Q: A tyrosine on a loop of the target, a redoxin from Bacteroidota, sits beside a helix bearing several acidic residues. How does the starting nanobody meet this site?

Target: MIKNVRSIFILLLATSVFSVSYRGKDSHIEGISIGDIAPSFTLQENGQEVNLKELQGKMVLLSFWAGYDATSRLRNATVCHAVRNRANRIKIVSVSFDDYQSVFEEIIKTDRISSEENCYVDRFDRTSELYKAYQLERGFRNYLLNERGEIMAKDVTPAQLQAYLN

Starting nanobody: EVQLLESGGGLVQPGGSLRLSCAASGRTLSDFINAWFRQAPGKERELVSEISKSGKTRYADSVKGRFTISRDNSKNTLYLQMNSLKPEDTAVYYCNAVSVVGMDFEKYWGQGTLVTVSS

The two are predicted to dock like this:
Amino acid sequence: MIKNVRSIFILLLATSVFSVSYRGKDSHIEGISIGDIAPSFTLQENGQEVNLKELQGKMVLLSFWAGYDATSRLRNATVCHAVRNRANRIKIVSVSFDDYQSVFEEIIKTDRISSEENCYVDRFDRTSELYKAYQLERGFRNYLLNERGEIMAKDVTPAQLQAYLN
Amino acid sequence: EVQLLESGGGLVQPGGSLRLSCAASGRTLSDFINAWFRQAPGKERELVSEISKSGKTRYADSVKGRFTISRDNSKNTLYLQMNSLKPEDTAVYYCNAVSVVGMDFEKYWGQGTLVTVSS
């Protein structure tokens, strides 16, 4: 009986080493909770496809909005403008779910949102995998991602965003 | 208030043509983004074509090259010229107008006009 206690102790140490070894390879899953890897998708940038994962290395603001949702439209405009001079620190991904390309284009013109430099602006359908992955039927919101694509914060204001940047 | 009234639907043979009209009253149609939608039996309503306030047009892939959207501001009327019609174009066609002035969002629908493409 005493010999088995020593054997159990050695086995427990071995399993702890295995657990430590595997943590570094699958510690993060895709999801929309704080600490999750934000679900990936592909944007258009001047006729080229850009996957969200390719933006890692800088902070990313993901802003989901629609013209028919005044709150999210206003938030998108204010957060995008708050950081437009910070291309060395942060990239902006602004995604509209308006049903009409012409509505989207009118709004980005009116709100003065550009897809140049640090700002990627695109439109997706509400039937898209992106809409489902971020559960946007429950409402539009924004997400702040760190340099590894992990969600740091949700629903950040322009002031909070500035605080994260300096 | 904006009222939209579609007309010009009917029965047509495959390969035929129809022109749909949407007369607007109450406000000027060119102050809106305008569109045609359609809904086939048992299917969801889908965007067919749109025209911006400045006159830029877009089309669903399924109708490109066959359909032409236009707007006559003097008659306050939106049109959809439909050529080379196919049975899969059978649907109720709806006129639509959207305004995004400032932060306001206004959307108006017509009652619809039935297009049947059948031999």

A: The structures and effects discussed here are a model's predictions, plausible but untested by experiment. With each chain numbered sequentially, binder Ala35, Phe37, Glu50, Asn96 and Val98 surround target Tyr100. CDR2 forms salt bridges with target Glu105 and Glu106, while CDR3 reaches toward target Tyr68 and Leu74.

Q: What happens with binder arginine 58 to tyrosine and valine 98 to proline?

A: Arg58 in CDR2 touches target Gln101 and pairs with Glu105; Val98 in CDR3 contacts target Tyr100 and Val103. The predicted loss is large. No reliable pose emerges, so contacts cannot explain it, though proline may distort the base of CDR3.

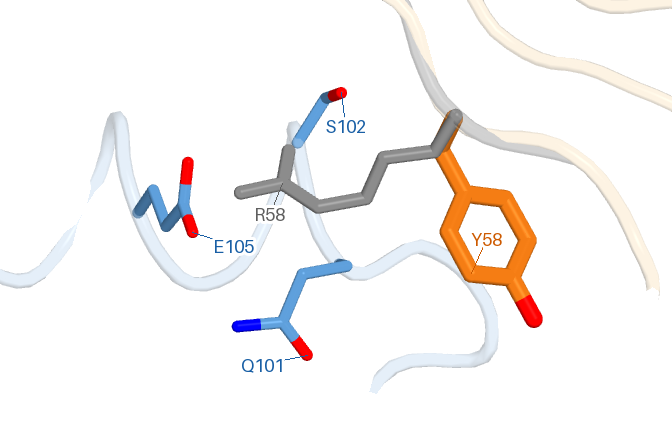
Arginine 58 to tyrosine, overlaid on the earlier pose, with the old side chain gray, the new one orange, and target Gln101, Ser102 and Glu105 blue. In every panel, a dashed line is a polar contact in that particular model; some don't hold up in repeat predictions, and the text doesn't count them.

Q: And lysine 53 to proline?

A: This CDR2 lysine forms a salt bridge with target Glu106. The mutation is predicted to diminish binding. Proline makes no lasting contact, so the missing charge pair is a likely cause.

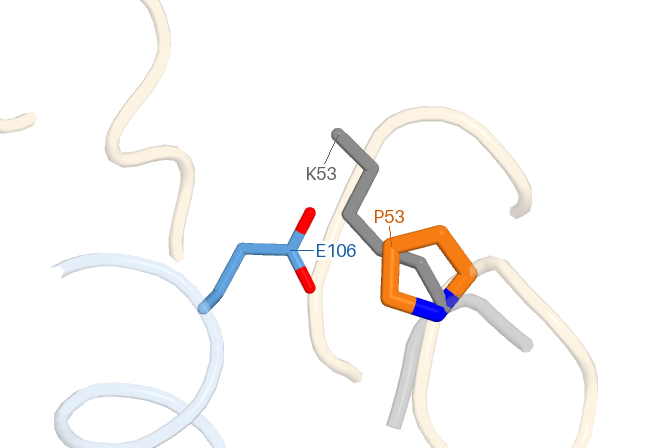
Lysine 53 to proline, beside target Glu106.

Q: What about glutamate 50 to glutamine?

A: Glu50 in CDR2 rests against target Tyr100 and Gln101, hydrogen bonding to the Gln101 and Ser102 backbone and the Ser102 side chain. Glutamine is predicted to be tolerated, but is not adopted. It keeps those hydrogen bonds, suggesting that the charge is dispensable.

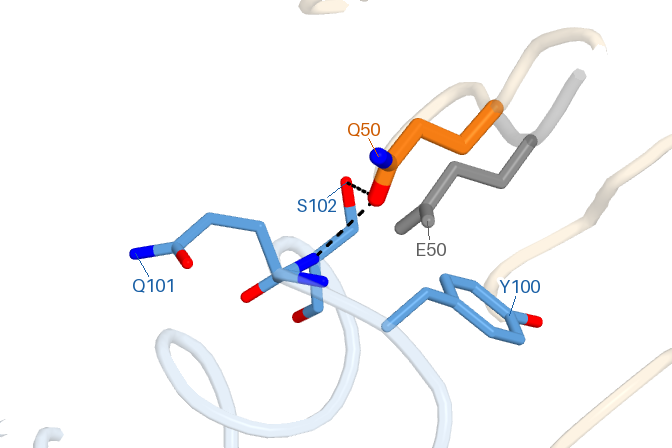
Glutamate 50 to glutamine, with target Tyr100, Gln101 and Ser102.

Q: Valine 100 to lysine, with methionine 103 to tryptophan?

A: In CDR3, Val100 touches target Glu106 and Ile107, and Met103 touches target Ala70, Arg73 and Leu74. The pair is predicted to be severely damaging. The pose is uncertain; added charge or bulk may suit this partly nonpolar patch poorly.

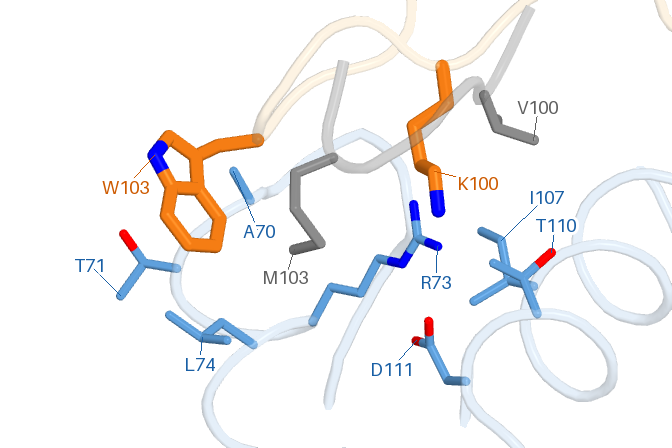
Valine 100 to lysine and methionine 103 to tryptophan, overlaid on the earlier pose near target Arg73, Leu74 and Ile107.

Q: How does isoleucine 33 to valine fare?

A: Ile33 in CDR1 lies against target Ser102 and Val103. Predicted binding is improved, and this variant becomes the working design. Valine keeps both contacts, and binder Lys53 now also presses against target Glu106, perhaps because the smaller residue allows a closer fit.

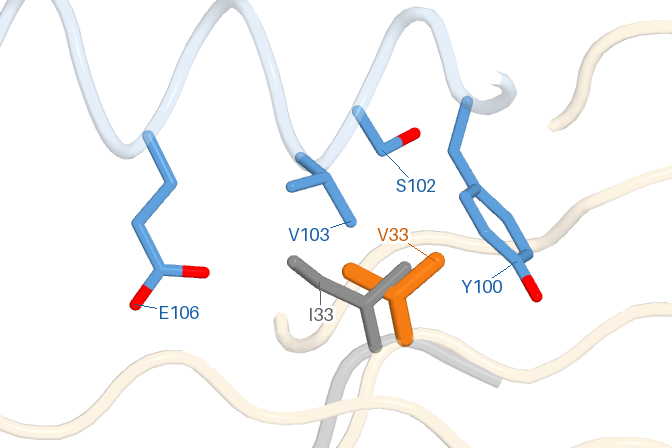
Isoleucine 33 to valine, with target Tyr100, Ser102, Val103 and Glu106.

Q: And glutamate 50 to aspartate?

A: Glu50 contacts target Tyr100 through Ser102, with its hydrogen bonds intact. Predicted binding is sharply reduced. Aspartate retains only the bond to the target's Ser102 side chain. Unlike glutamine, it is probably too short to reach the backbone.

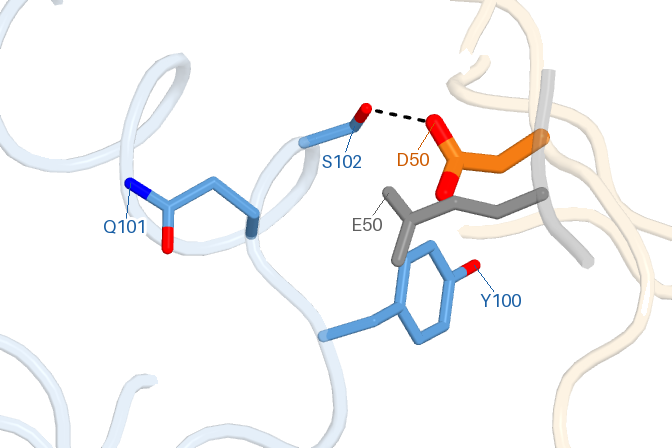
Glutamate 50 to aspartate, with target Tyr100, Gln101 and Ser102.

Q: What does serine 52 to arginine do?

A: Ser52 in CDR2 only grazes target Ser102. Arginine is predicted to destabilize the complex greatly. It contacts target Ser102 and pairs with Glu105, but binder Val33 loses its contact with Ser102, and binder Glu50 its packing against target Tyr100 and Gln101. Its bulk seems to displace its neighbors.

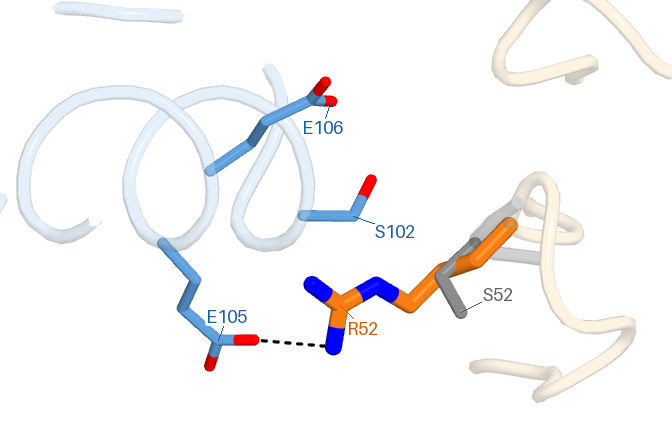
Serine 52 to arginine, with target Ser102, Glu105 and Glu106.

Q: Serine 52 to leucine, with phenylalanine 105 to tyrosine?

A: Ser52 brushes target Ser102, while Phe105 in CDR3 covers target Gly67 and Tyr68. This is a large predicted loss. Tyrosine keeps those contacts and leucine meets Ser102, but binder Ala35 and Glu50 lose packing against target Tyr100 and Gln101, respectively. Crowding is plausible, though this variant alone cannot assign blame.

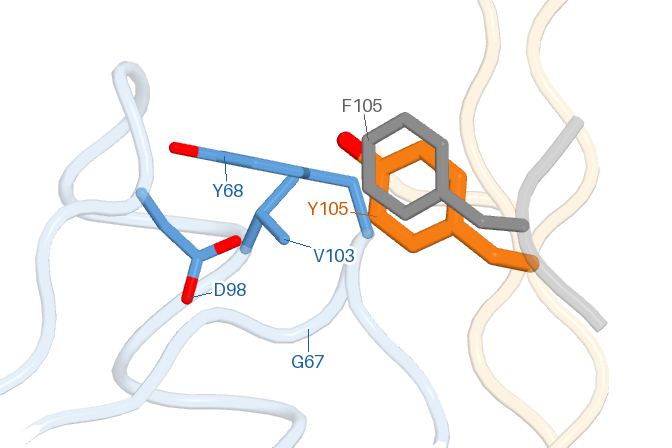
Phenylalanine 105 to tyrosine, with target Gly67 and Tyr68.

Q: Phenylalanine 105 to tyrosine, with glutamate 106 to glycine?

A: Phe105 covers target Gly67 and Tyr68; the binder's own Glu106 has no stable partner on the target. The pair is predicted to boost binding, and both mutations join the working design. Tyrosine keeps the same contacts and glycine adds none, leaving the gain unexplained. The result does suggest that leucine causes the previous loss.

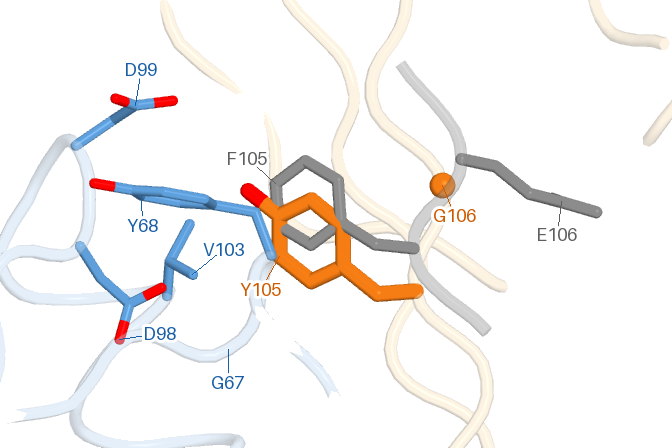
Phenylalanine 105 to tyrosine and glutamate 106 to glycine, near target Gly67, Tyr68 and Asp99.

Q: What about serine 52 to glutamate and tyrosine 105 to tryptophan?

A: Ser52 skims target Ser102, and Tyr105 lies on target Gly67 and Tyr68. Predicted binding is greatly reduced. Both replacements are larger and may fit badly, but there is no dependable pose to show it.

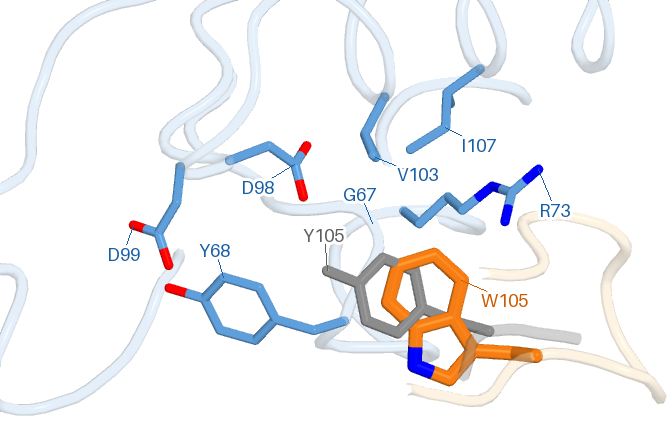
Tyrosine 105 to tryptophan, near target Gly67, Tyr68 and Val103.

Q: Tyrosine 105 to arginine, with lysine 107 to arginine?

A: Tyr105 contacts target Gly67 and Tyr68, and Lys107 in CDR3 pairs with target Asp99 in the working design. The variant is predicted to be highly damaging. Arg107 preserves the salt bridge, but Arg105 finds no steady partner, and binder Val33 loses target Tyr100 and Glu106. Removing the ring is the likelier cause.

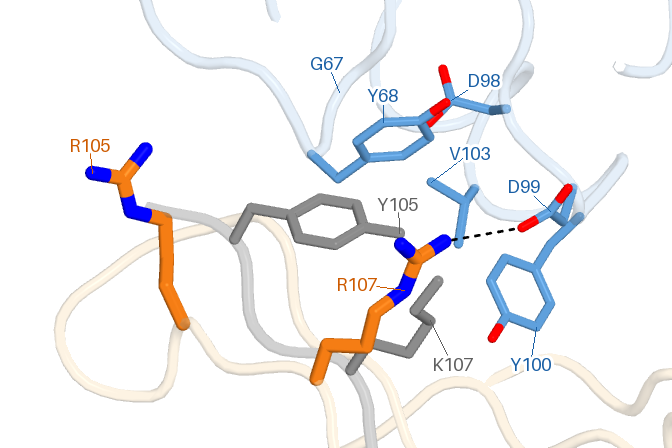
Tyrosine 105 to arginine and lysine 107 to arginine, with target Gly67, Tyr68 and Asp99.

Q: And asparagine 96 to serine, with glycine 102 to glutamate?

A: In CDR3, Asn96 touches and hydrogen bonds to target Tyr100, while the Gly102 backbone bonds to target Arg73. The result is a predicted loss. Serine hardly reaches Tyr100, glutamate only grazes target Thr110, and binder Val98 also loses Tyr100. Either missing hydrogen bond could contribute.

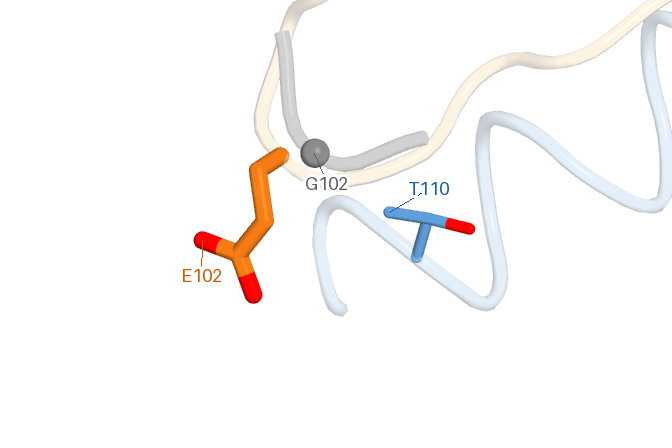
Glycine 102 to glutamate, beside target Thr110.

Q: Alanine 35 to leucine, with lysine 107 to asparagine?

A: Ala35 in CDR1 touches target Tyr100, and Lys107 pairs with target Asp99. These mutations are predicted to destabilize the complex. The salt bridge disappears, and although leucine still touches Tyr100, binder Glu50 loses its contact there and binder Asn96 its hydrogen bond. Crowding and lost charge may both matter.

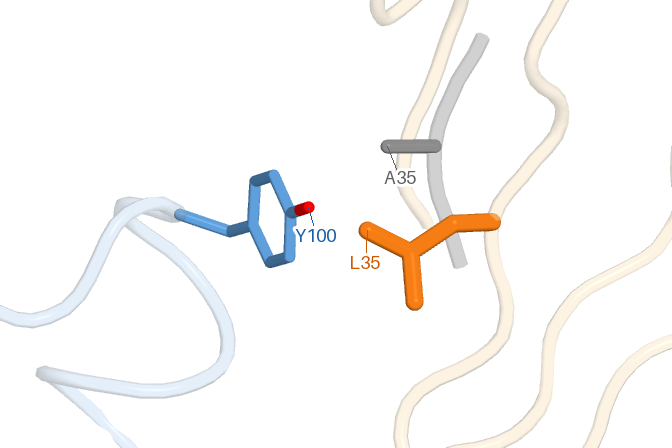
Alanine 35 to leucine, beside target Tyr100.

Q: What of valine 33 to isoleucine and tyrosine 105 to phenylalanine?

A: Val33 now touches target Tyr100, Ser102, Val103 and Glu106; Tyr105 covers target Gly67 and Tyr68. Predicted binding is essentially unchanged, and the working design stays. Those contacts persist, and phenylalanine adds target Val103 and Ile107. Since this variant differs from the start only by binder Gly106, that glycine probably contributes, perhaps through backbone freedom.

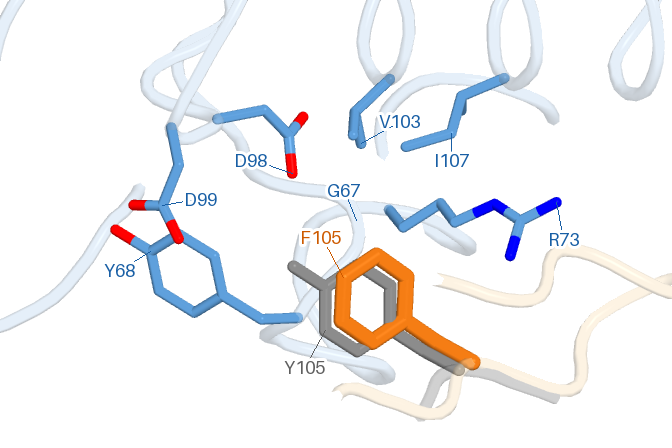
Tyrosine 105 to phenylalanine, with target Gly67, Tyr68, Val103 and Ile107.

Q: Serine 52 to threonine, with arginine 58 to tyrosine?

A: Ser52 lightly touches target Ser102; Arg58 contacts target Gln101 and pairs with Glu105. The variant is predicted to diminish binding. Threonine meets Ser102 and tyrosine lies against all three, but the salt bridge goes, as does the one from binder Lys107 to target Asp99. Extra packing apparently fails to compensate.

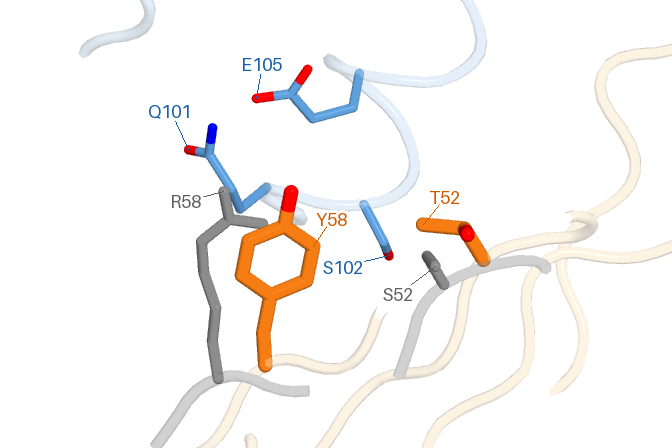
Serine 52 to threonine and arginine 58 to tyrosine, with target Gln101, Ser102 and Glu105.

Q: And glycine 102 to proline, with tyrosine 105 to lysine?

A: Gly102 bonds through its backbone to target Arg73, and Tyr105 rests on target Gly67 and Tyr68. A large loss is predicted. Proline lacks that bond, lysine makes no lasting contact, and binder Met103 leaves target Arg73 and Leu74. Either mutation could unseat this part of CDR3.

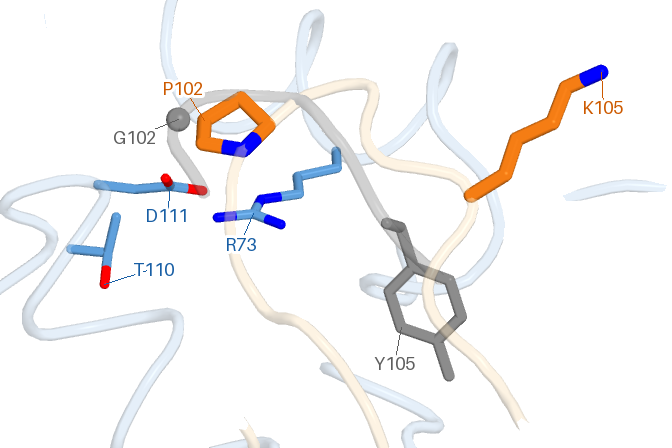
Glycine 102 to proline and tyrosine 105 to lysine, with the old binder overlaid on the new pose near target Arg73, Thr110 and Asp111.

Q: How about serine 54 to glutamate?

A: Ser54 in CDR2 has no consistent target contact. The mutation is predicted to be tolerated, but is not carried forward. Glutamate pairs with target Lys109 while approaching target Glu106, so attraction and repulsion may cancel.

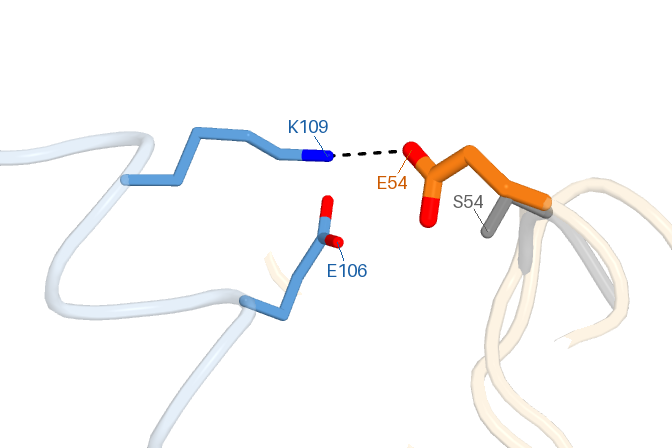
Serine 54 to glutamate, with target Glu106 and Lys109.

Q: Which design comes out best overall?

A: The one carrying isoleucine 33 to valine, phenylalanine 105 to tyrosine and glutamate 106 to glycine. Its predicted binding is improved over the start, and its interface is modelled with confidence.

Final nanobody: EVQLLESGGGLVQPGGSLRLSCAASGRTLSDFVNAWFRQAPGKERELVSEISKSGKTRYADSVKGRFTISRDNSKNTLYLQMNSLKPEDTAVYYCNAVSVVGMDYGKYWGQGTLVTVSS

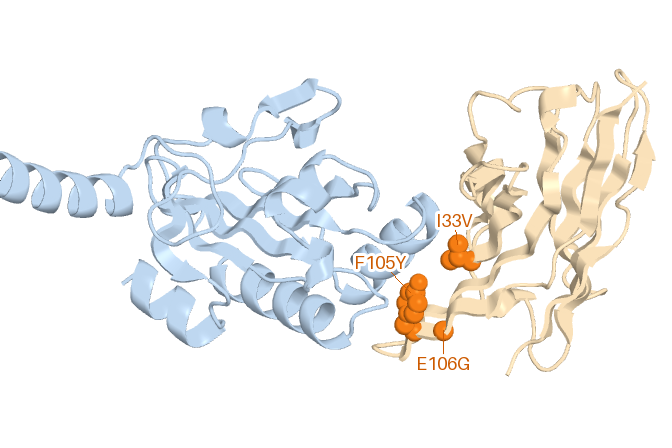
The final complex, with the target pale blue, the binder pale orange and side chains that differ from the start as orange spheres.

Q: What does this target want from a binder?

A: The predictions favor a snug pocket for target Tyr100, lined by binder Val33, Ala35, Phe37, Leu47 and Val98, with a hydrogen bond from Asn96. In CDR2 they favor the reach of glutamate or glutamine at 50, a small serine at 52, and positive residues at 53 and 58 facing target Glu106 and Glu105.

In CDR3 they favor keeping nonpolar Val100 and Met103, glycine at 102 and 106, phenylalanine or tyrosine at 105, and a positive residue at 107 facing target Asp99. They argue against shortening binder position 50, enlarging 52, putting proline at 53 or charging 105, although several of these preferences rest only on paired mutations.